Engineer: A helical cysteine beside a phenylalanine marks this site on the DUF3299 domain-containing protein of Phaeodactylibacter xiamenensis.

The target is: MLNRYCFTLLICLTAFLANAQETIDWKLLSKVKFRTDYIEDLGAYYMKPKFSKEVEAYQGKEVILSGYFIPFNEQKMFFILSRYPLSSCYFCGAAGPESVVELQLKPEAVRRFRMDEQLTFKGKLTLNVNDIDHCNYILKNAEPYEP

The starting antibody Fv is: VH: EVQLVQSGPELKKPGASVKVSCKASGYTFTIYNINWVRQAPGQGLEWMGWIITLTGKPTYADDFKGRFVFSLDTSVSTAYLQISSLKAEDTAVYYCERAGWNSNWGQGTLVTVSS VL: DIQVTQSPSSLSASVGDRVTITCITSTDTDFKPNWYQQKPGKVPKLLISGADVLLPGVPSRFSGSGSGTDFTLTISSLQPEDVATYYCLQKGLKGFTFGQGTKVEIK

In silico complex, binder last:
């Protein structure tokens, strides 16, 4: 009797600890403000993000996010997960920069996905303030996730 | 520096066709959509539609379905607006605009349709 | 589909006055509008992106605000060089819609 409870408690604890990833949504990622700023070193203007504390709490965490897949350049592996389809996304001028996440896929996760396919990915969320060559949101070591 | 350079003004008769070009430079052409915007003399701005430069797929506002055709030549980073069966009411300035939160406008192309 | 109404259609104000232009849409969308300035004989110029983000080189007397279906462009202290027509652009999944414009003049 007592040994069965000890095993059950241990199994529950290990299952609870293994479940460290968290599903996020675009409502969370919209909790950011932008200010156009001049970067002297680059001689260019940049739409600089100020992330909310709610968003900052997810920096470096394993997250799950769903959106529209946009493969802008397969050879350079420039892949975007977007809140909106290509016709209504950030790059068309409809939505803001908070509506896209740069997907940096694991090598073994790279395959052909259809443009505008609605997909779910998991990966490590990275908040990018200063690197103008990357999106403000980056999902590192990303791979498809199917519940 | 992002630039959109449009073709020069056109004087046309009713029933003719015109093709306006919009050559883009200073960015990767296939990432951002191109909008087309019309402004008749003394009037406001009208959104005509866009073309998705990645796929070549156009979308037209309801009033511009039919005689108005958007196209691309990605090898020279150029978008085109073709208007067929020109009417006097097509007299306007036609702008191309690179989509995005940092949009850039072409200088405009005046198309005049008169007999 | 989306109807966009700017108010007023025109206004005349003195240098230094606070000017307010409103943009009301028929439906709430996820997309925040842009504001454009067009001076006589010039190409339109983007002033404000996403309701409230000033573009480079836009004077700080310009600001944008609003949410839902109601958006506002404000000029805190009108200057002579602000004589122009102002347009809001509402964005949607099926396309964009300009407001009819607001002509701003100096008394």
């Amino acid at each position: 009797m007592l040994n069965r409870y000890c095993f059950t408690l241990l199994i529950c604890l290990t299952a609870f600890l293994a479940n460290a990833q968290e599903t996020i949504d675009w409502k969370l990622l919209s909790k950011v403000k932008f200010r156009t700023d001049y970067i002297e070193d680059l001689g260019a203007y940049y739409m600089k993000p100020k992330f909310s504390k709610e968003v900052e709490a997810y920096q470096g965490k394993e997250v799950i996010l769903s959106g529209y897949f946009i493969p802008f350049n397969e050879q350079k592996m420039f892949f975007i997960l977007s809140r909106y389809p290509l016709s209504s996304c950030y790059f068309c001028g409809a939505a803001g920069p908070e509506s896209v996440v740069e997907l940096q896929l694991k090598p073994e996760a790279v395959r052909r996905f259809r443009m505008d396919e609605q997909l779910t990915f998991k990966g490590k969320l990275t908040l990018n303030v200063n690197d103008i060559d990357h999106c403000n949101y980056i999902l590192k070591n990303a791979e498809p996730y199917e519940p | 520096e992002v630039q959109l350079v449009q073709s020069g003004p056109e004087l046309k008769k009713p029933g003719a066709s015109v093709k306006v070009s919009c050559k883009a430079s200073g960015y990767t052409f296939t990432i951002y959509n191109i909008n087309w915007v019309r402004q008749a003399p003394g009037q406001g701005l009208e959104w005509m539609g866009w073309i998705i430069t990645l796929t070549g797929k156009p979308t037209y506002a309801d009033d511009f379905k039919g005689r108005f055709v958007f196209s691309l030549d990605t090898s020279v980073s150029t978008a085109y607006l073709q208007i067929s069966s020109l009417k006097a009411e097509d007299t306007a300035v036609y702008y191309c605009e690179r989509a995005g939160w940092n949009s850039n406008w072409g200088q405009g192309t005046l198309v005049t349709v008169s007999s | 589909d989306i109807q966009v109404t700017q108010s007023p259609s025109s206004l005349s104000a003195s240098v230094g006055d606070r000017v307010t232009i409103t943009c009301i849409t028929s439906t709430d969308t996820d997309f925040k509008p842009n504001w454009y300035q067009q001076k006589p004989g010039k190409v339109p110029k983007l002033l404000i992106s996403g309701a409230d983000v000033l573009l480079p080189g836009v004077p700080s007397r310009f600001s944008g605000s609003g949410s839902g279906t109601d958006f506002t462009l404000t000029i805190s202290s009108l200057q002579p060089e602000d004589v122009a027509t102002y347009y809001c652009l509402q964005k949607g999944l099926k396309g964009f819609t300009f407001g009819q414009g607001t002509k701003v003049e100096i008394k």

Analyst: The structures and the changes in binding are all computed predictions, not measurements. H: and L: mark the binder's heavy and light chains, and target residues have no prefix. Numbering is sequential along each chain.

Engineer: Give a verdict on L:Phe31 to Tyr, in CDR-L1: tighter, looser or the same?

Analyst: About the same, as predicted. Either ring lies against Tyr84, Ala94 and Ala95. The tyrosine adds a hydrogen bond to the Ser88 backbone, but L:Leu93 loses its own to Ser88, so the two may cancel. The starting design remains the parent, the best design so far.

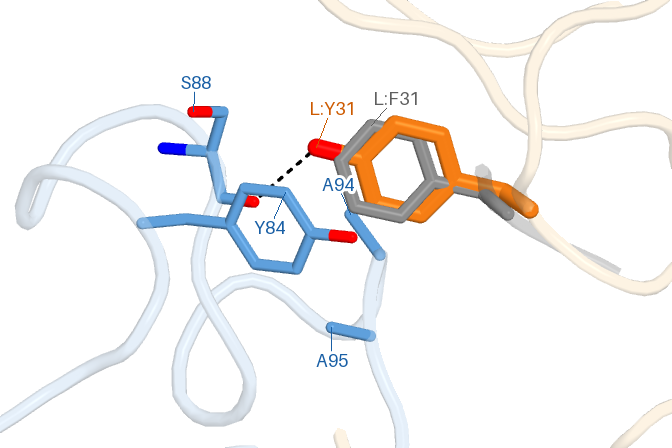
L:Phe31 to Tyr, with the old side chain gray, the new one orange, and target residues Tyr84, Ser88, Ala94 and Ala95 blue. In every panel, a dashed line is a polar contact in that particular model; the text counts only contacts that most of the models share.

Engineer: Does L:Asp30 to Glu with L:Leu93 to Phe bind more tightly or more loosely than the parent?

Analyst: More tightly in the prediction, and this becomes the parent. L:Glu30 keeps the hydrogen bond to Tyr84. In CDR-L3, L:Phe93 trades a backbone bond to Ser88 for packing against Tyr84 and Ser88, while L:Lys91 gains a bond to the Ala94 backbone. Aromatic contact with Tyr84 plausibly helps, though neither edit is isolated.

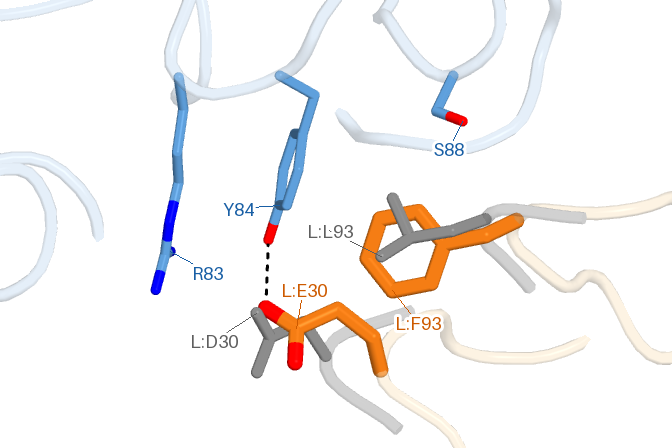
L:Asp30 to Glu and L:Leu93 to Phe, with Arg83, Tyr84 and Ser88.

Engineer: With L:Phe31 to Tyr, L:Val53 to Met and L:Phe96 to Val, would the binder hold more firmly?

Analyst: No, the predicted hold is far weaker. L:Met53 meets Phe34 and Met47 as valine does, and L:Tyr31 again bonds to Ser88. But L:Val96 falls short of Ala94, L:Lys91 loses its bond there, and L:Glu30 leaves Tyr84. Those losses along the target loop probably outweigh the new bond.

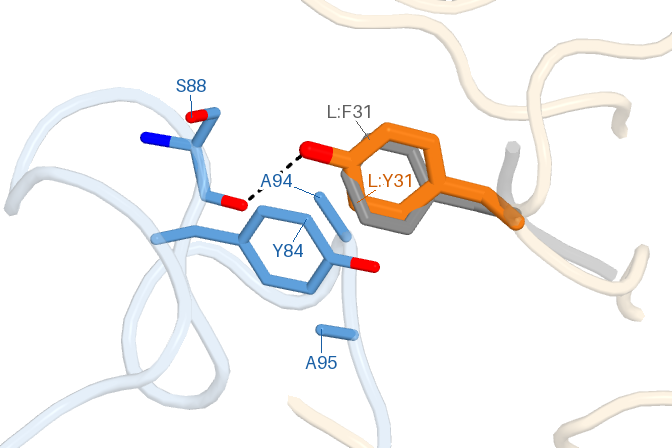
L:Phe31 to Tyr, with Tyr84, Ser88, Ala94 and Ala95.

Engineer: What is the verdict on H:Trp50 to His, in CDR-H2?

Analyst: Tighter by prediction, so it is carried forward. Tryptophan only grazes Ser87, and histidine grazes Ser87 and Cys92. Meanwhile H:Trp101 gains Phe34 but loses its packing and hydrogen bond at Ala95. These contacts do not clearly explain the gain.

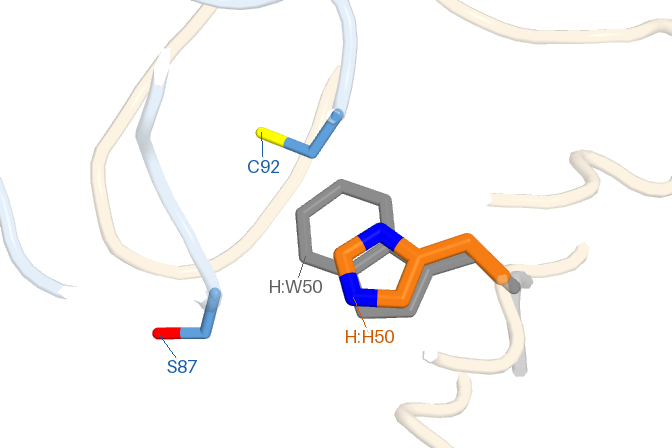
H:Trp50 to His, with Ser87 and Cys92.

Engineer: Does H:Ile31 to Asn with H:Gly100 to Tyr tighten or loosen binding?

Analyst: It loosens predicted binding greatly. In CDR-H1, isoleucine nestles against Phe72, Phe78 and Phe91, which polar asparagine hardly reaches. In CDR-H3, tyrosine turns a faint contact with Tyr90 into packing and a hydrogen bond, yet H:Trp101 and L:Val53 both lose Phe34. Lost hydrophobic contact is the likely cost, and either edit could contribute.

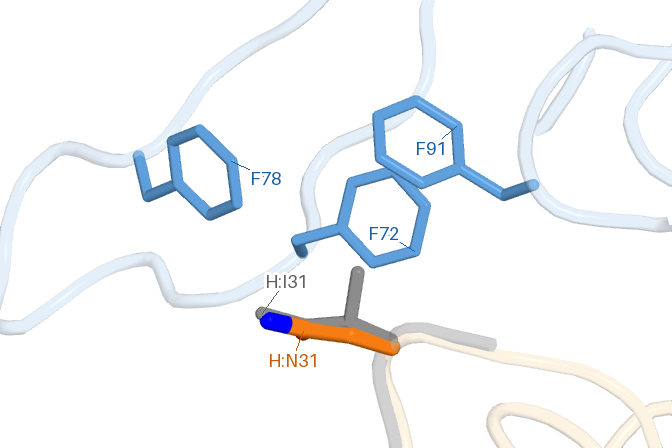
H:Ile31 to Asn, with Phe72, Phe78 and Phe91.

Engineer: Would H:Ile52 to Val give a firmer hold?

Analyst: No, the modelled hold is about as firm, and the parent stays. Both branched side chains rest on Leu86 and Ser87, so the extra carbon of isoleucine seems dispensable at this CDR-H2 position.

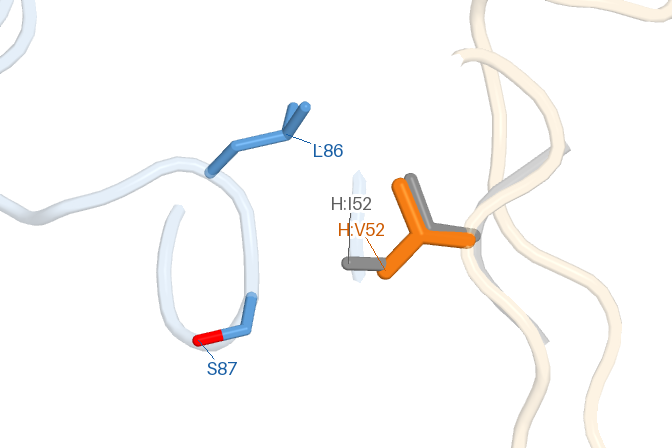
H:Ile52 to Val, with Leu86 and Ser87.

Engineer: Tighter, looser or the same for H:Ile52 to Lys, H:Ala99 to Thr and L:Phe93 to Thr?

Analyst: Looser, as computed. H:Thr99 keeps Cys92 and adds a hydrogen bond to the Phe91 backbone. However, H:Lys52 gives up Leu86, L:Thr93 gives up Tyr84, and L:Glu30 loses a salt bridge to Arg83. Charged or small polar side chains probably cover that leucine and tyrosine poorly.

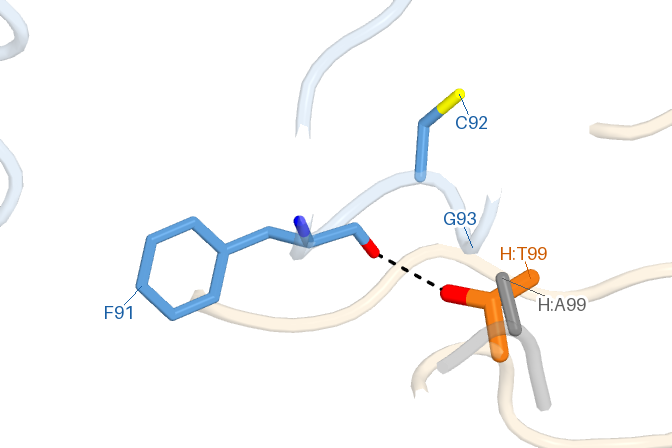
H:Ala99 to Thr, with Phe91, Cys92 and Gly93.

Engineer: How does H:Asn33 to Arg with H:Trp101 to Ile bind compared with the parent?

Analyst: More loosely, the prediction says. Arginine keeps asparagine's contacts with Phe91 and Cys92 and bonds to the Leu86 backbone, but H:Leu54 loses Leu86 and H:Thr55 loses Met115. In CDR-H3, isoleucine retains Met47 and Tyr90 without tryptophan's reach to Phe34, Gly96 and Pro97. Crowding by arginine and loss of the broad ring may both matter.

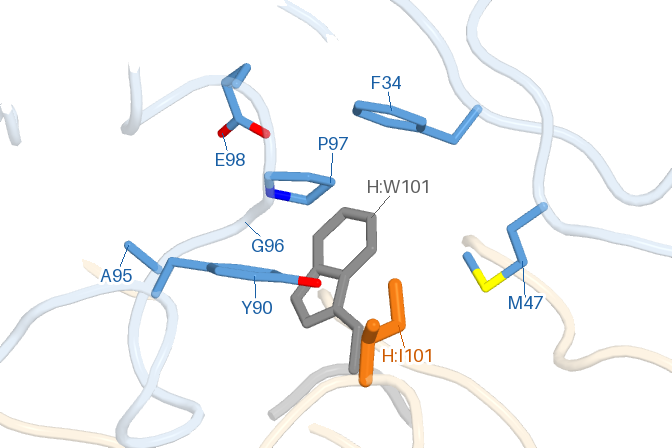
H:Trp101 to Ile, with Phe34, Met47, Tyr90, Gly96 and Pro97.

Engineer: Would H:His50 to Trp, H:Trp101 to Phe and L:Leu55 to Gly hold the target more firmly?

Analyst: Yes, more firmly as modelled, and all three enter the parent. H:Phe101 keeps Met47 but leaves tryptophan's other partners for the strand residues Thr36, Tyr45 and Tyr46. In CDR-L2, glycine gives up leucine's contact with Met47, possibly making room for the ring. No edit can take sole credit, and the return to H:Trp50 need not be helpful in itself.

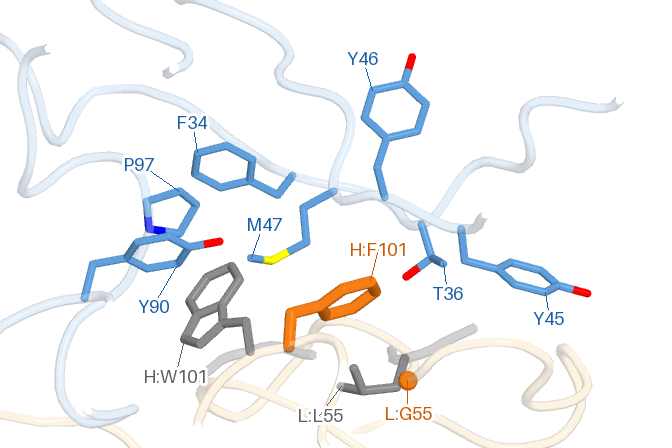
H:Trp101 to Phe and L:Leu55 to Gly, with Thr36, Tyr45, Tyr46, Met47 and Tyr90.

Engineer: Give a verdict on H:Ile31 to Leu with L:Phe31 to Tyr.

Analyst: Looser, by prediction. Leucine keeps Phe72 and Phe78 but misses Phe91, suggesting that shape matters as well as hydrophobicity. Tyrosine hydrogen-bonds to Ser88, while L:Glu30 loses Tyr84 and L:Phe93 loses Ser88. Once more, the added hydroxyl comes with losses among its neighbors.

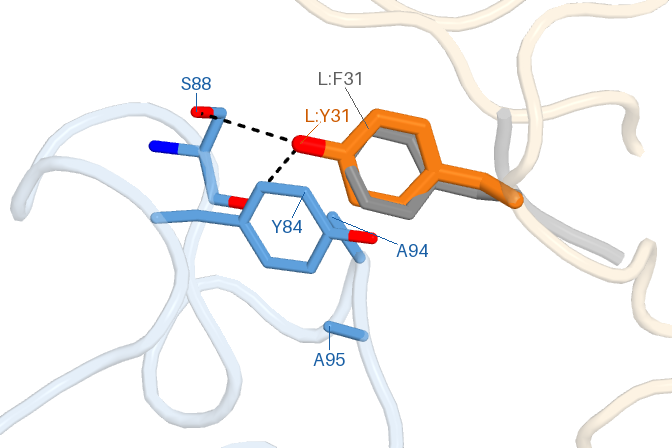
L:Phe31 to Tyr, with Tyr84, Ser88, Ala94 and Ala95.

Engineer: Does the L:Gly55 to Phe variant bind more tightly or more loosely?

Analyst: Far more loosely in the prediction. Either residue only brushes Thr36, so the effect looks indirect. H:Phe101 leaves Thr36, Tyr45 and Tyr46 for Tyr90 and Pro97. This supports the idea that glycine leaves space for the heavy-chain ring to sit against the strands.

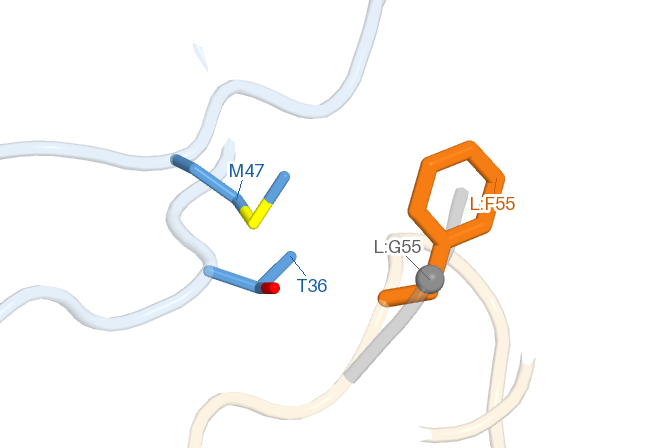
L:Gly55 to Phe, with Thr36 and Met47.

Engineer: With H:Asn33 to Tyr and H:Phe101 to Leu, would the hold be firmer?

Analyst: No, it is expected to be much weaker. Tyrosine keeps Cys92 and adds hydrogen bonds to the backbone at Leu86, Ser87 and Phe91, but H:Ile52 loses Ser87 and H:Leu54 loses Leu86. H:Leu101 exchanges Thr36, Tyr45 and Tyr46 for Tyr90 and Pro97. The new bonds apparently cannot repay the disturbed packing.

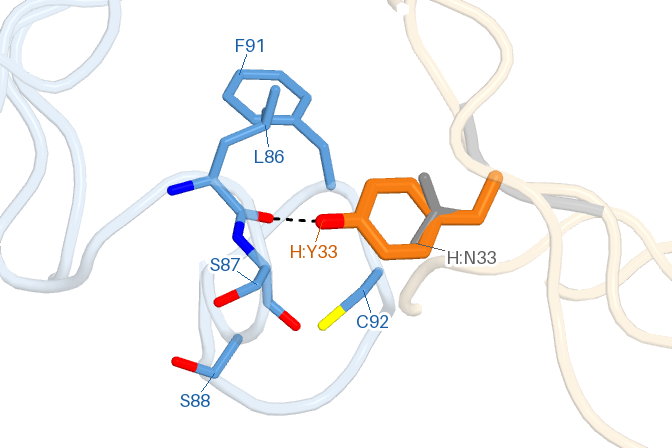
H:Asn33 to Tyr, with Leu86, Ser87, Phe91 and Cys92.

Engineer: Tighter, looser or the same for L:Phe93 to Tyr?

Analyst: Much the same as computed, so phenylalanine stays. Tyrosine loses Ser88 but still lies against Tyr84, which suggests that the aromatic contact is the more important one.

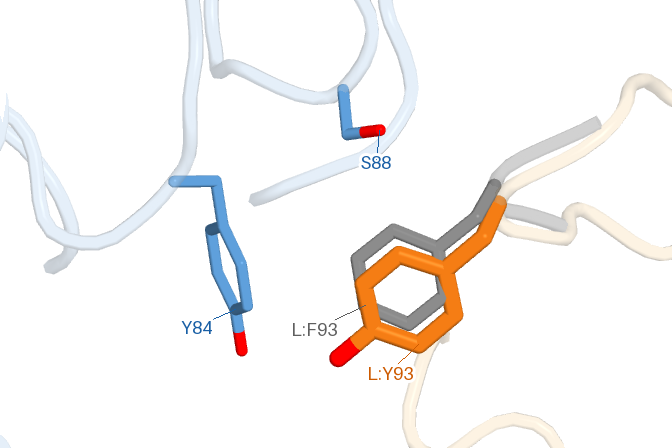
L:Phe93 to Tyr, with Tyr84 and Ser88.

Engineer: Does L:Lys91 to Tyr, in CDR-L3, tighten or loosen binding?

Analyst: Neither: predicted binding is similar, and the parent stands. Lysine's hydrogen bonds to the Gly93 and Ala94 backbone give way to bonds with Ser88 and the Ser87 backbone. Packing on Ala94 survives, but L:Glu30 and L:Phe93 lose Tyr84. It looks like an even trade.

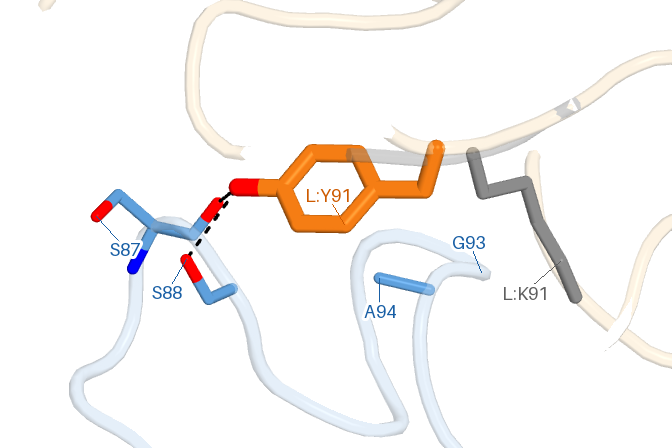
L:Lys91 to Tyr, with Ser87, Ser88, Gly93 and Ala94.

Engineer: Would H:Phe101 to Arg hold on more firmly?

Analyst: No, less firmly as modelled. Arginine touches Met47 and Tyr90 but loses Thr36, Tyr45 and Tyr46. A flexible, charged side chain probably suits this largely nonpolar patch less well than a phenyl ring does.

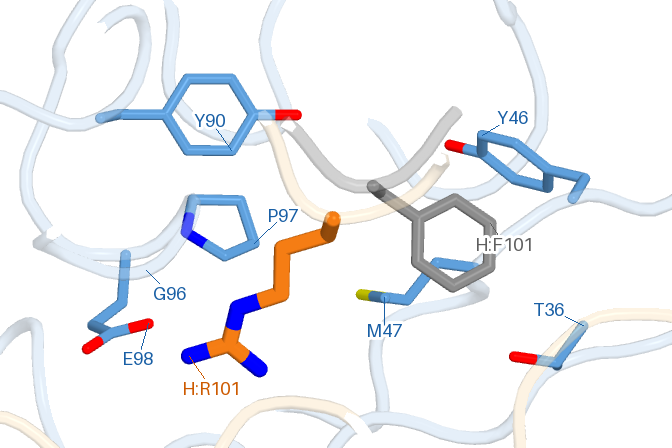
H:Phe101 to Arg, with Thr36, Tyr46, Met47 and Tyr90.

Engineer: What is the verdict on H:Ile52 to Gly, H:Phe101 to Met and L:Phe31 to Leu?

Analyst: Far looser, by prediction. Glycine has no side chain to cover Leu86 and Ser87. Methionine keeps Met47 but leaves the other strand residues for Tyr90 and Pro97. L:Leu31 holds Ala94 and Ala95 yet loses Tyr84 and Ser88, and L:Glu30 also lets go of Tyr84. Packing thins at every edited position, so the blame cannot be divided.

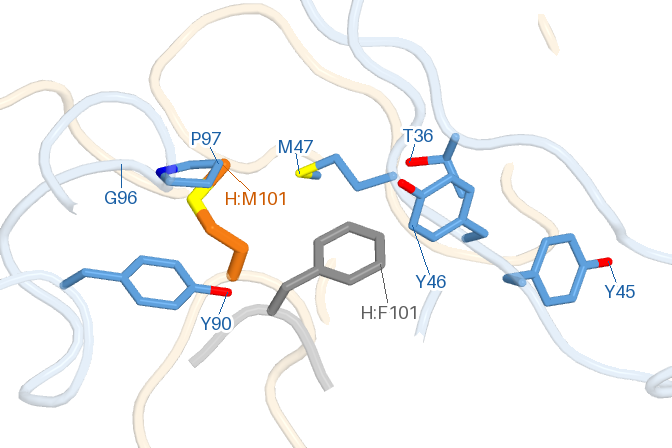
H:Phe101 to Met, with Thr36, Tyr45, Tyr46, Met47, Tyr90 and Pro97.

Engineer: Does a variant with H:Ile31 to Val, H:Ala99 to Glu and L:Lys91 to Leu bind more tightly or more loosely?

Analyst: Much more loosely, as computed. Valine still meets Phe72, Phe78 and Phe91. Glutamate keeps alanine's contact with Cys92 and reaches Gly93, bringing a charge with no evident partner. Leucine stays on Ala94 but cannot make lysine's hydrogen bonds, and L:Glu30 loses its packing against Tyr84. The unpaired charge and lost bonds are plausible causes.

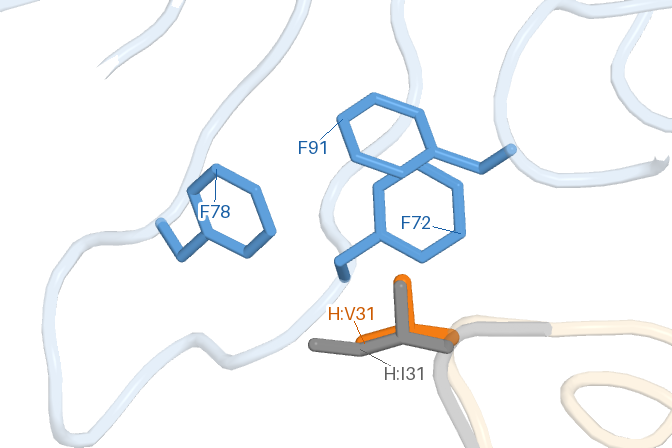
H:Ile31 to Val, with Phe72, Phe78 and Phe91.

Engineer: Which design is best overall?

Analyst: The one carrying L:Asp30 to Glu, L:Leu55 to Gly, L:Leu93 to Phe and H:Trp101 to Phe, with the original H:Trp50 restored. It is predicted to bind far better than the start, with a confidently modelled interface.

Its sequence is: VH: EVQLVQSGPELKKPGASVKVSCKASGYTFTIYNINWVRQAPGQGLEWMGWIITLTGKPTYADDFKGRFVFSLDTSVSTAYLQISSLKAEDTAVYYCERAGFNSNWGQGTLVTVSS VL: DIQVTQSPSSLSASVGDRVTITCITSTDTEFKPNWYQQKPGKVPKLLISGADVLGPGVPSRFSGSGSGTDFTLTISSLQPEDVATYYCLQKGFKGFTFGQGTKVEIK

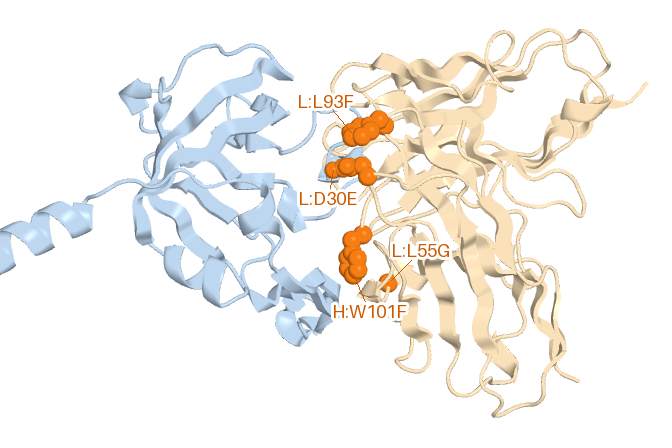
The final complex, with the target pale blue, the binder pale orange and side chains that differ from the start as orange spheres.

Engineer: What does this target want from a binder?

Analyst: The predictions favor well-fitted hydrophobic packing. On the strands, that means H:Phe101 against Thr36, Tyr45, Tyr46 and Met47, with L:Gly55 apparently leaving it room. They favor H:Ile31 on Phe72, Phe78 and Phe91, isoleucine or valine at H:52 on Leu86, and the compact H:Asn33 and H:Ala99 beside Cys92. Around Tyr84 they favor aromatic rings at L:31 and L:93, alongside a hydrogen bond from L:Glu30. At L:91, lysine or tyrosine can bond to the target loop's backbone.

They argue most directly against a bulky ring at L:55 and arginine at H:101. From combined edits, and so less certainly, they disfavor other nonaromatic residues at H:101, large ones at H:33, a polar one at H:31, charge at H:52 or H:99, and shrinking L:Phe96. An added hydrogen bond brings no predicted gain here when neighboring packing against Tyr84, Leu86 or Phe34 is lost with it.